The target is a DUF370 domain-containing protein from Paenisporosarcina, and the sequence used here may represent just one domain of it.

Target sequence: MYVVIGKLVVVKYSEILTILDFREIKDEKERDEWLQKSQTQSLVEKPRVKSLVVTPLLTYASPLSPQNIVKKINLISGSIPFK

The binder is a nanobody, numbered sequentially along its chain.

Starting design: QVQLQESGGGLVQAGGSLRLSCAASERISDRYSMGWFRQGPGKEREFAAAINANGDLTYYADSVKGRFTISRDNDKNTVYLQMNSLKPDDTAVYYCAAARAGKSTIILGEPLYAYWGQGTQVTVSS

Here is the predicted structure of the unmutated complex.
């Protein structure tokens, strides 16, 4: 099952290792280090990043908060069709 | 170093309930994302539930969603797993785990947890 974490970008949510709240990282050097990592794909520009969605292969810098991403996953998992 | 001790396991009939507790040796209320993992007979350990340090963000594996509730009591330095509507497939050793994280960050991946309890056995009979 997949969750949308930014414009047109989806992630298999069983592969998410952590959803970091980027707004809690106050040190600008640390913020830049996260965004400059080779495995980081920035979905939006730095001022709009709210979370880092970390998977084994890639880290996504997402405009959605950790709260919003978990809410979206919960809605998706509740939509499995009944027969 | 954080030391974790689970309790509350035991034998329960299918459809029954149990509440697991995880007592921590240090204050976890402002710096630790907490999780519950379980390992059934002959299976790999798997994620069950997680809660952030603030306690306002919870996440569940699909297999337990709607039946299990993770919570934390900062005054008692304890994390709980309320398990309802138990099934034989829920039979496992349940482990509490802790990872340092920001207050609103949630940790889900097993490799990111640095501190683990010894586990408590839950057996669900049919």
């Amino acid at each position: 099952m997949y969750v949308v974490i930014g414009k047109l970008v989806v992630v298999k949510y069983s592969e998410i290792l952590t959803i970091l709240d980027f707004r809690e990282i106050k040190d600008e050097k640390e913020r830049d280090e996260w965004l400059q990592k080779s495995q980081t794909q920035s979905l939006v520009e730095k001022p709009r990043v709210k979370s880092l969605v970390v998977t084994p292969l890639l880290t996504y810098a997402s405009p959605l908060s950790p709260q919003n991403i978990v809410k979206k996953i919960n809605l998706i998992s509740g939509s499995i069709p009944f027969k | 170093q954080v030391q974790l001790q689970e309790s509350g396991g035991g034998l329960v009939q299918a459809g029954g309930s149990l509440r697991l507790s995880c007592a921590a040796s240090e204050r976890i209320s402002d710096r630790y994302s907490m999780g519950w993992f379980r390992q059934g007979p002959g299976k790999e350990r798997e994620f069950a539930a997680a809660i952030n340090a603030n306690g306002d963000l919870t996440y569940y594996a699909d297999s337990v969603k709607g039946r299990f509730t993770i919570s934390r009591d900062n005054d008692k330095n304890t994390v709980y797993l309320q398990m309802n509507s138990l099934k034989p497939d829920d039979t496992a050793v349940y482990y509490c785990a802790a990872a340092r994280a920001g207050k609103s960050t949630i940790i889900l991946g097993e490799p990111l947890y640095a501190y683990w309890g010894q586990g408590t056995q839950v057996t669900v009979s049919s």

The site comprises a target strand from Leu17 to Asp21, the loop residues Ile16 and Ile25, and helical positions including Tyr13, Glu24, Glu30 and several between Pro66 and Ser77. The nanobody's CDR3 runs along the strand, while CDR2 and the adjoining framework meet helical residues. All structures are predicted, and every statement about binding rests on computed assessments of their interfaces, not on measurement.

## Variant 1: G109I and L112R

Changing CDR3 with G109I and L112R makes the design rank far worse than the starting baseline. Originally, binder Gly109 forms a backbone hydrogen bond with target Leu17, and binder Leu112 rests against Leu17 and Thr18. The variant cannot be placed reliably, so crowding by isoleucine and an ill-suited arginine charge are only possible explanations.

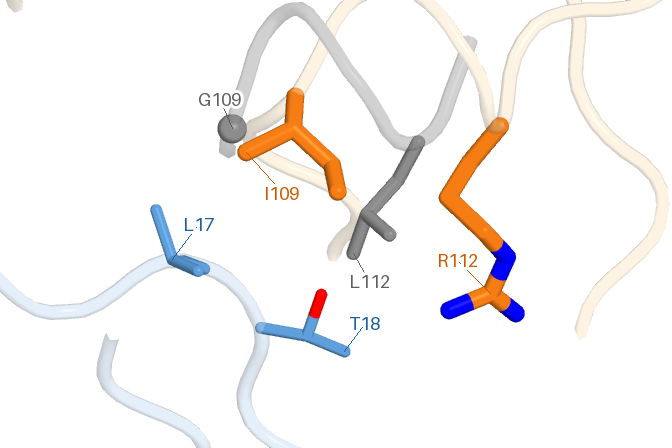
G109I and L112R near target Leu17 and Thr18, with old side chains in gray, new ones in orange and target residues in blue. Each close-up shows one of several predicted models, with close polar atoms joined by dashes; only those that persist from model to model count as bonds in the text.

## Variant 2: G109W

With G109W alone, computed binding goes down sharply. Again, no dependable pose emerges. The backbone bond to target Leu17 may require the small size or conformational freedom of glycine, which both isoleucine and tryptophan lack.

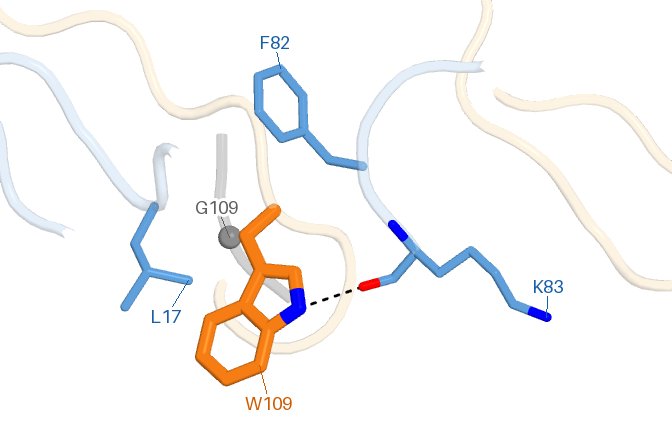
G109W beside target Leu17, Phe82 and Lys83.

## Variant 3: L108F

The CDR3 change L108F is predicted to stabilize the complex greatly. Phenylalanine keeps leucine's backbone bond to target Leu17 and its contact with Ile16, and also reaches Ile19. The larger ring plausibly covers this hydrophobic patch more fully. This variant becomes the baseline.

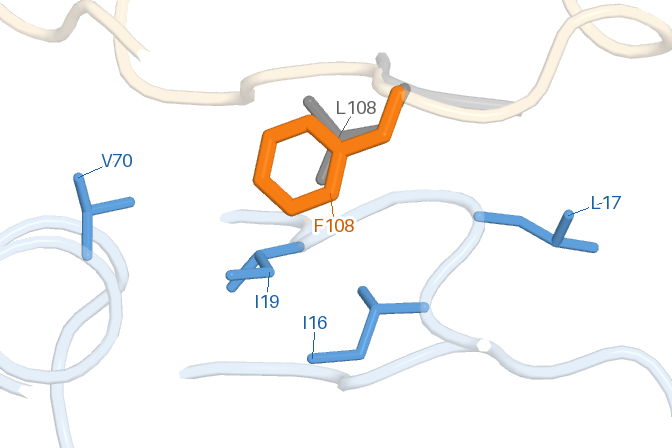
L108F among target Ile16, Leu17, Ile19 and Val70.

## Variant 4: I106L

I106L, in CDR3, ranks worse than the baseline. Both residues make backbone hydrogen bonds to target Thr18 and Ile19, so the contacts do not explain the decline. Isoleucine's β-branched side chain may better support a strand-like conformation.

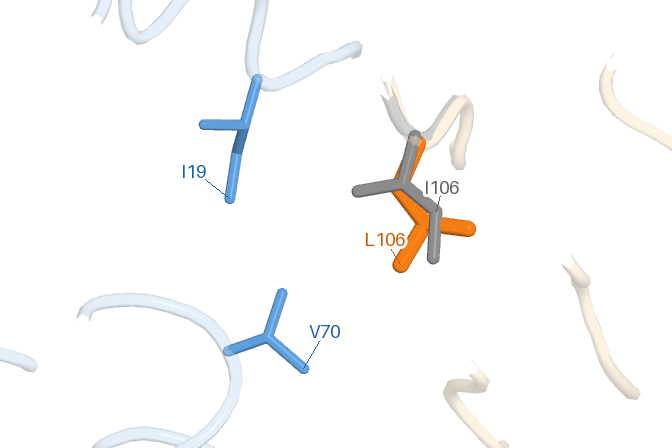
I106L next to target Ile19 and Val70.

## Variant 5: L112N

L112N is predicted to be harmful. Asparagine exchanges leucine's packing against target Leu17 and Thr18 for a hydrogen bond to Thr18. Elsewhere, binder Ser104 gains a bond to target Gln67, and binder Ile106 loses its bond to Thr18. The new polar contacts apparently do not compensate.

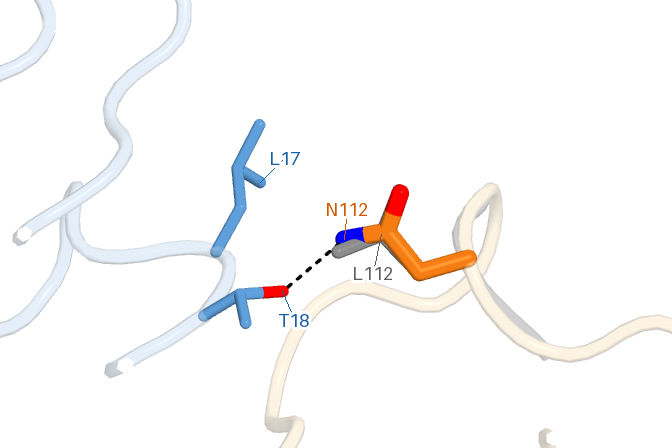
L112N facing target Leu17 and Thr18.

## Variant 6: T105A

The design carrying T105A in CDR3 is predicted to bind much more weakly. Alanine still touches target Leu20, but threonine's hydrogen bond to the backbone of target Asp21 disappears. The hydroxyl probably helps secure the loop at this stage, although threonine's branching may also matter.

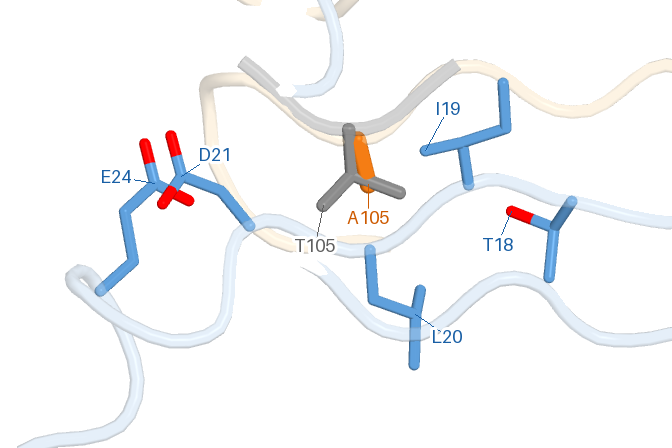
T105A alongside target Thr18 to Asp21 and Glu24.

## Variant 7: I106F and F108S

Together, I106F and F108S rank far worse. Both positions retain their backbone bonds, and binder Phe106 adds contact with target Ile19. Binder Ser108 bonds to the backbone of target Ile16 but gives up the ring's packing against Ile16 and Ile19. Lost hydrophobic cover is a likely cause, though neither change is isolated.

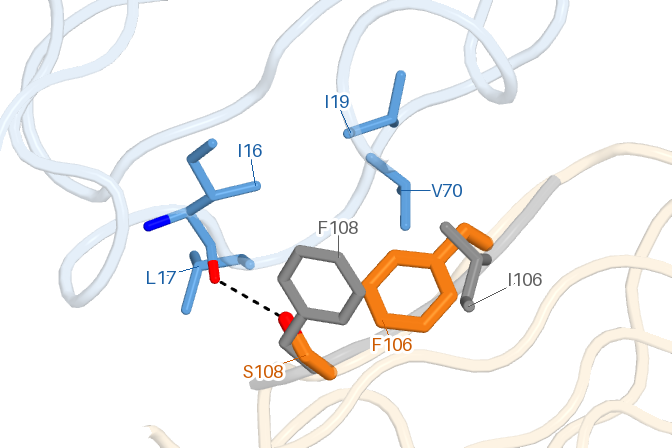
I106F and F108S with target Ile16, Leu17, Ile19 and Val70.

## Variant 8: L57V and G102F

Pairing L57V in CDR2 with G102F in CDR3 is predicted to destabilize the complex severely. The shorter valine meets target Val70 instead of Pro66 and Gln67. Phe102 only grazes target Glu24 and Ile25, adding little to glycine's marginal contact. Binder Ile106 and Phe108 gain contacts with target Val70 and Leu17, respectively, but binder Thr105 loses its bond to Asp21. Either change could be responsible.

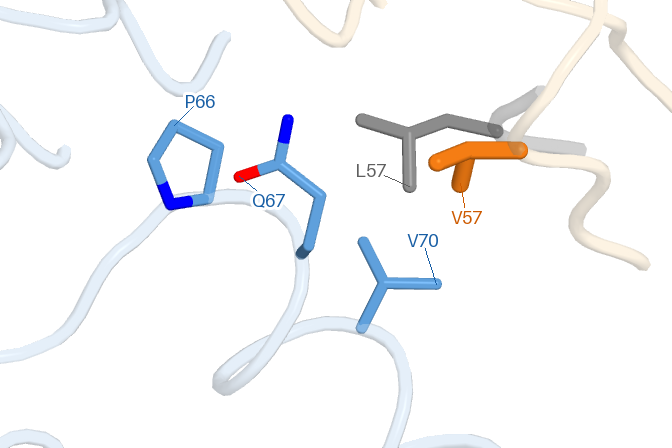
L57V near target Pro66, Gln67 and Val70.

## Variant 9: S104D and I107L

Computed binding goes down steeply with the CDR3 changes S104D and I107L. In the baseline, binder Ser104 touches target Asp21 and hydrogen-bonds to Glu24, while binder Ile107 only brushes Leu17 and Thr18. The variant's placement is uncertain. Repulsion between the new aspartate and the acidic target residues is plausible, but I107L may contribute.

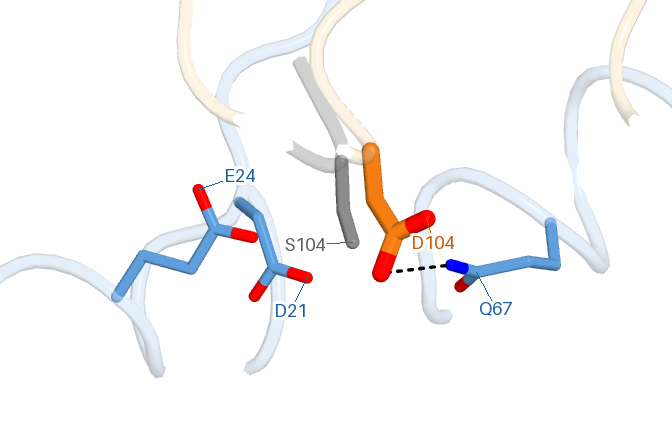
S104D near target Asp21, Glu24 and Gln67.

## Variant 10: F108L and L112A

F108L combined with L112A ranks worse. Here binder Leu108 preserves phenylalanine's contacts, including target Ile19, whereas binder Ala112 scarcely reaches Leu17 and Thr18. Binder Ile106 gains packing against Ile19 but loses its bond to Thr18. The result agrees with L112N in suggesting that position 112 needs nonpolar bulk, although the change at 108 confounds it.

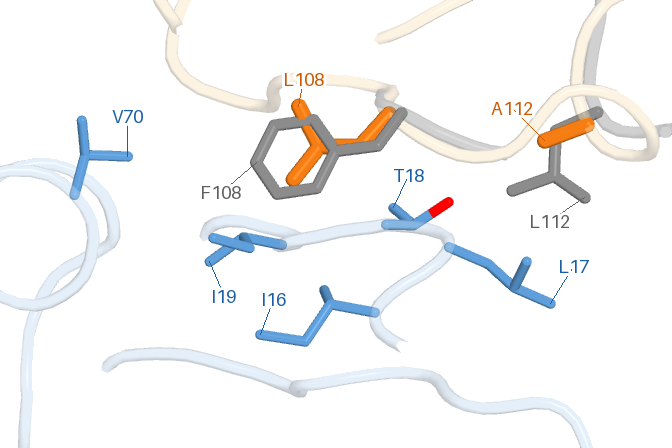
F108L and L112A with target Ile16 to Ile19 and Val70.

## Variant 11: S104G

S104G is predicted to be helpful. Glycine gives up serine's contact with target Asp21 and its side-chain bond to Glu24, keeping the backbone bond to Glu24. Greater flexibility may let the loop settle more comfortably, and neighboring binder Thr105 now also bonds to Glu24. The change joins L108F in the baseline.

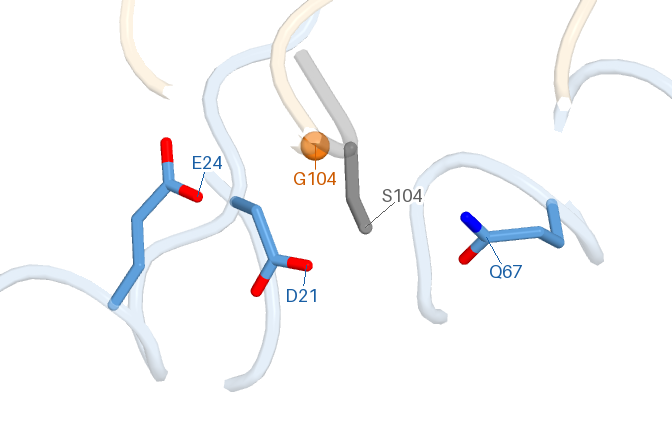
S104G beside target Asp21, Glu24 and Gln67.

## Variant 12: T105P

With T105P, the nanobody is predicted to bind far more weakly. Threonine touches target Leu20 and bonds to Glu24 and the Asp21 backbone, whereas the proline variant yields no trustworthy arrangement. Proline, like alanine, lacks the hydroxyl, and its ring may also distort the loop.

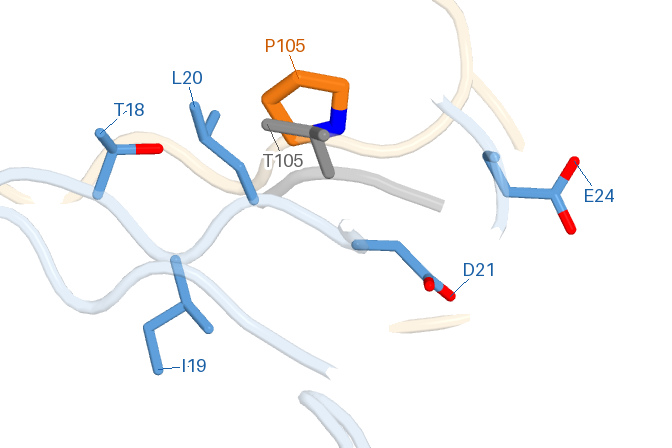
T105P alongside target Thr18 to Asp21 and Glu24.

## Variant 13: K103R

The CDR3 change K103R is predicted to be harmless, leaving the ranking about level. Both residues bond to target Glu24 through their backbone, which may explain why either basic side chain serves. The baseline keeps lysine.

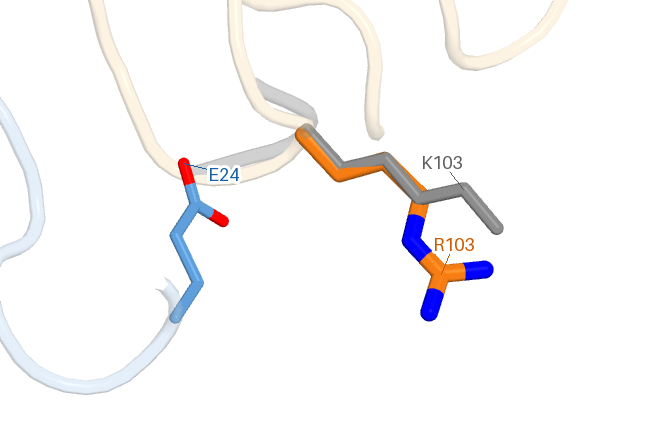
K103R next to target Glu24.

## Variant 14: G102K and A114D

G102K with A114D leaves computed binding essentially unchanged. Binder Lys102 lies against target Glu24 and Ile25, while CDR3 position 114 makes no persistent target contact before or after. Binder Lys103 and Thr105 lose their bonds to Glu24 and the Asp21 backbone, respectively, perhaps offsetting the gain. Neither change is retained.

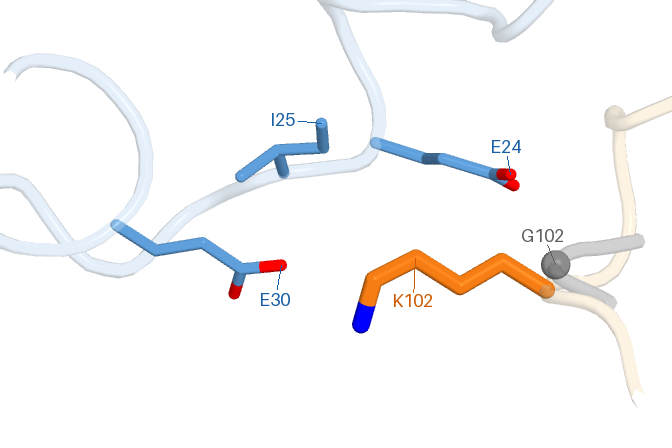
G102K near target Glu24, Ile25 and Glu30.

## Variant 15: G102K and K103R

G102K together with K103R ranks worse. Binder Lys102 contacts only target Glu24, and Arg103 lacks the baseline's backbone bond to that residue. Since K103R is neutral alone, the cost may arise from Lys102 in this setting or from interference between the neighboring changes.

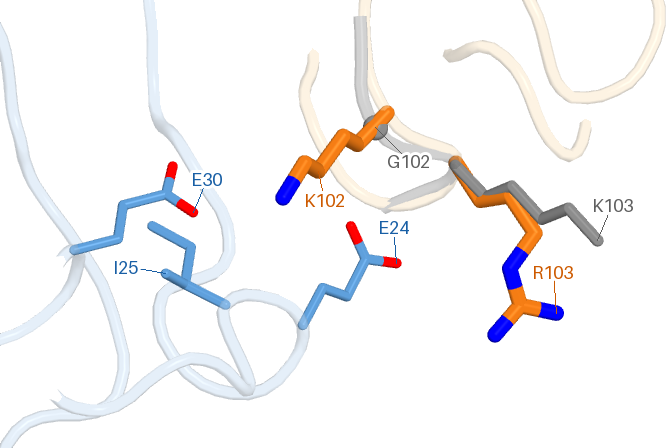
G102K and K103R with target Glu24, Ile25 and Glu30.

## Variant 16: D56L and G104N

Computed binding goes down when D56L in CDR2 accompanies G104N. Binder position 56 loses its faint contact with target Gln67. Asn104 keeps the backbone bond to target Glu24 and adds packing and hydrogen bonds with Asp21 and Glu24. These additions do not explain the decline, which could reflect lost glycine flexibility or the effect of D56L.

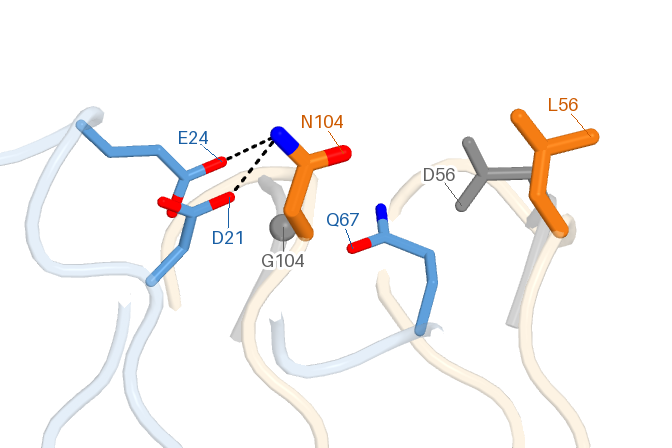
G104N and D56L with target Asp21, Glu24 and Gln67.

## Variant 17: S33A and G102K

The design with S33A in CDR1 and G102K is predicted to bind more tightly. Binder position 33 has no lasting target contact as either residue. Lys102 lies along target Glu24 and Ile25 and now forms a salt bridge with Glu30, although binder Thr105 loses its contact with Leu20 and its bond to Asp21. The salt bridge, absent from the earlier lysine variants, is a plausible source of the gain, but S33A may help indirectly. Both changes enter the baseline.

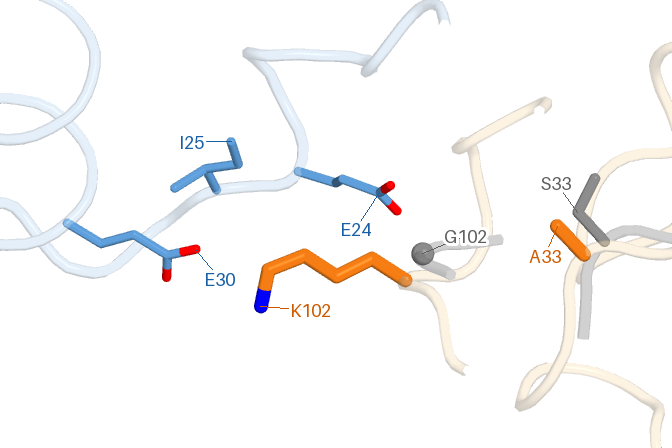
G102K and S33A, with target Glu24, Ile25 and Glu30 shown.

## Variant 18: F108L

On this baseline, F108L is predicted to be harmless. Leucine retains contact with target Ile16 and the backbone bond to Leu17, but loses phenylalanine's packing against Leu17 and Ile19. The contacts do not explain why this costs so little, given the large gain in variant 3; the ring's advantage seems to depend on the rest of the design. Phenylalanine stays.

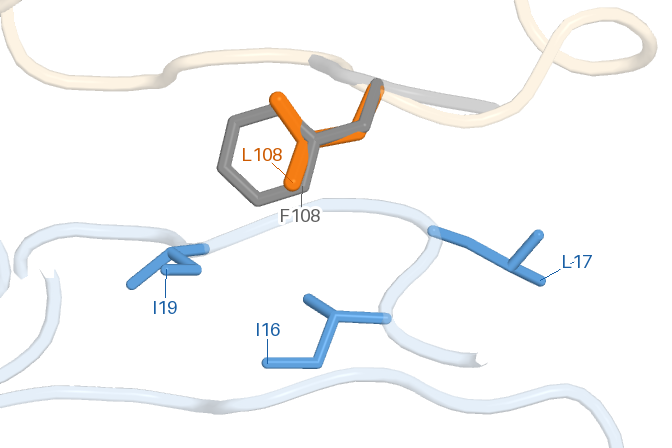
F108L against target Ile16, Leu17 and Ile19.

## Variant 19: F108Y

F108Y is predicted to be very harmful. Phenylalanine sits among target Ile16, Leu17 and Ile19, but the tyrosine variant has no reliable binding geometry. Its added hydroxyl may be too polar or too bulky for this nonpolar patch.

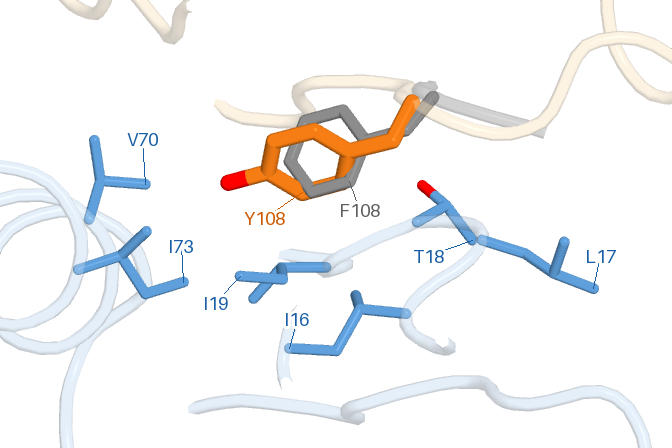
F108Y amid target Ile16 to Ile19, Val70 and Ile73.

## What the predictions favor

The best design overall is variant 17, which carries S33A, G102K, S104G and L108F. It ranks far better than the start, and its interface is predicted with confidence.

Final design: QVQLQESGGGLVQAGGSLRLSCAASERISDRYAMGWFRQGPGKEREFAAAINANGDLTYYADSVKGRFTISRDNDKNTVYLQMNSLKPDDTAVYYCAAARAKKGTIIFGEPLYAYWGQGTQVTVSS

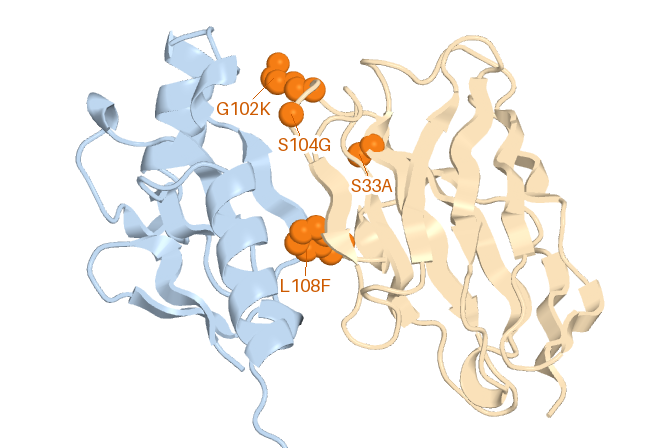
The final complex, with the target in pale blue, the binder in pale orange and side chains that differ from the start as orange spheres.

The predictions favor a CDR3 that pairs its backbone with target Leu17 to Ile19 through binder positions 106, 108 and 109. Isoleucine suits 106 and glycine suits 109. Position 108 prefers phenylalanine, or leucine in the final context, over the hydrophobic patch, while Leu112 covers target Leu17 and Thr18.

Near the acidic part of the site, the favored arrangement is glycine at binder position 104, with backbone bonds from 103 and 104 to target Glu24. Lysine at 102 reaches target Glu30, but improves the ranking only when paired with S33A. Threonine remains preferred at 105, although its earlier contacts do not persist. Outside CDR3, binder Leu57 and Tyr59 cover the helical surface from target Pro66 to Ile73, while framework Asp62 bonds to target Tyr13 and framework Lys65 to Asn74 and Ser77. Of these binder residues, only Leu57 is varied, and never alone.

The predictions argue against bulk at 109, polar side chains at 108 or 112, alanine or proline at 105 and, less certainly, an acidic residue at 104. Extra hydrogen bonds are not enough to improve this interface when they come at the expense of hydrophobic packing.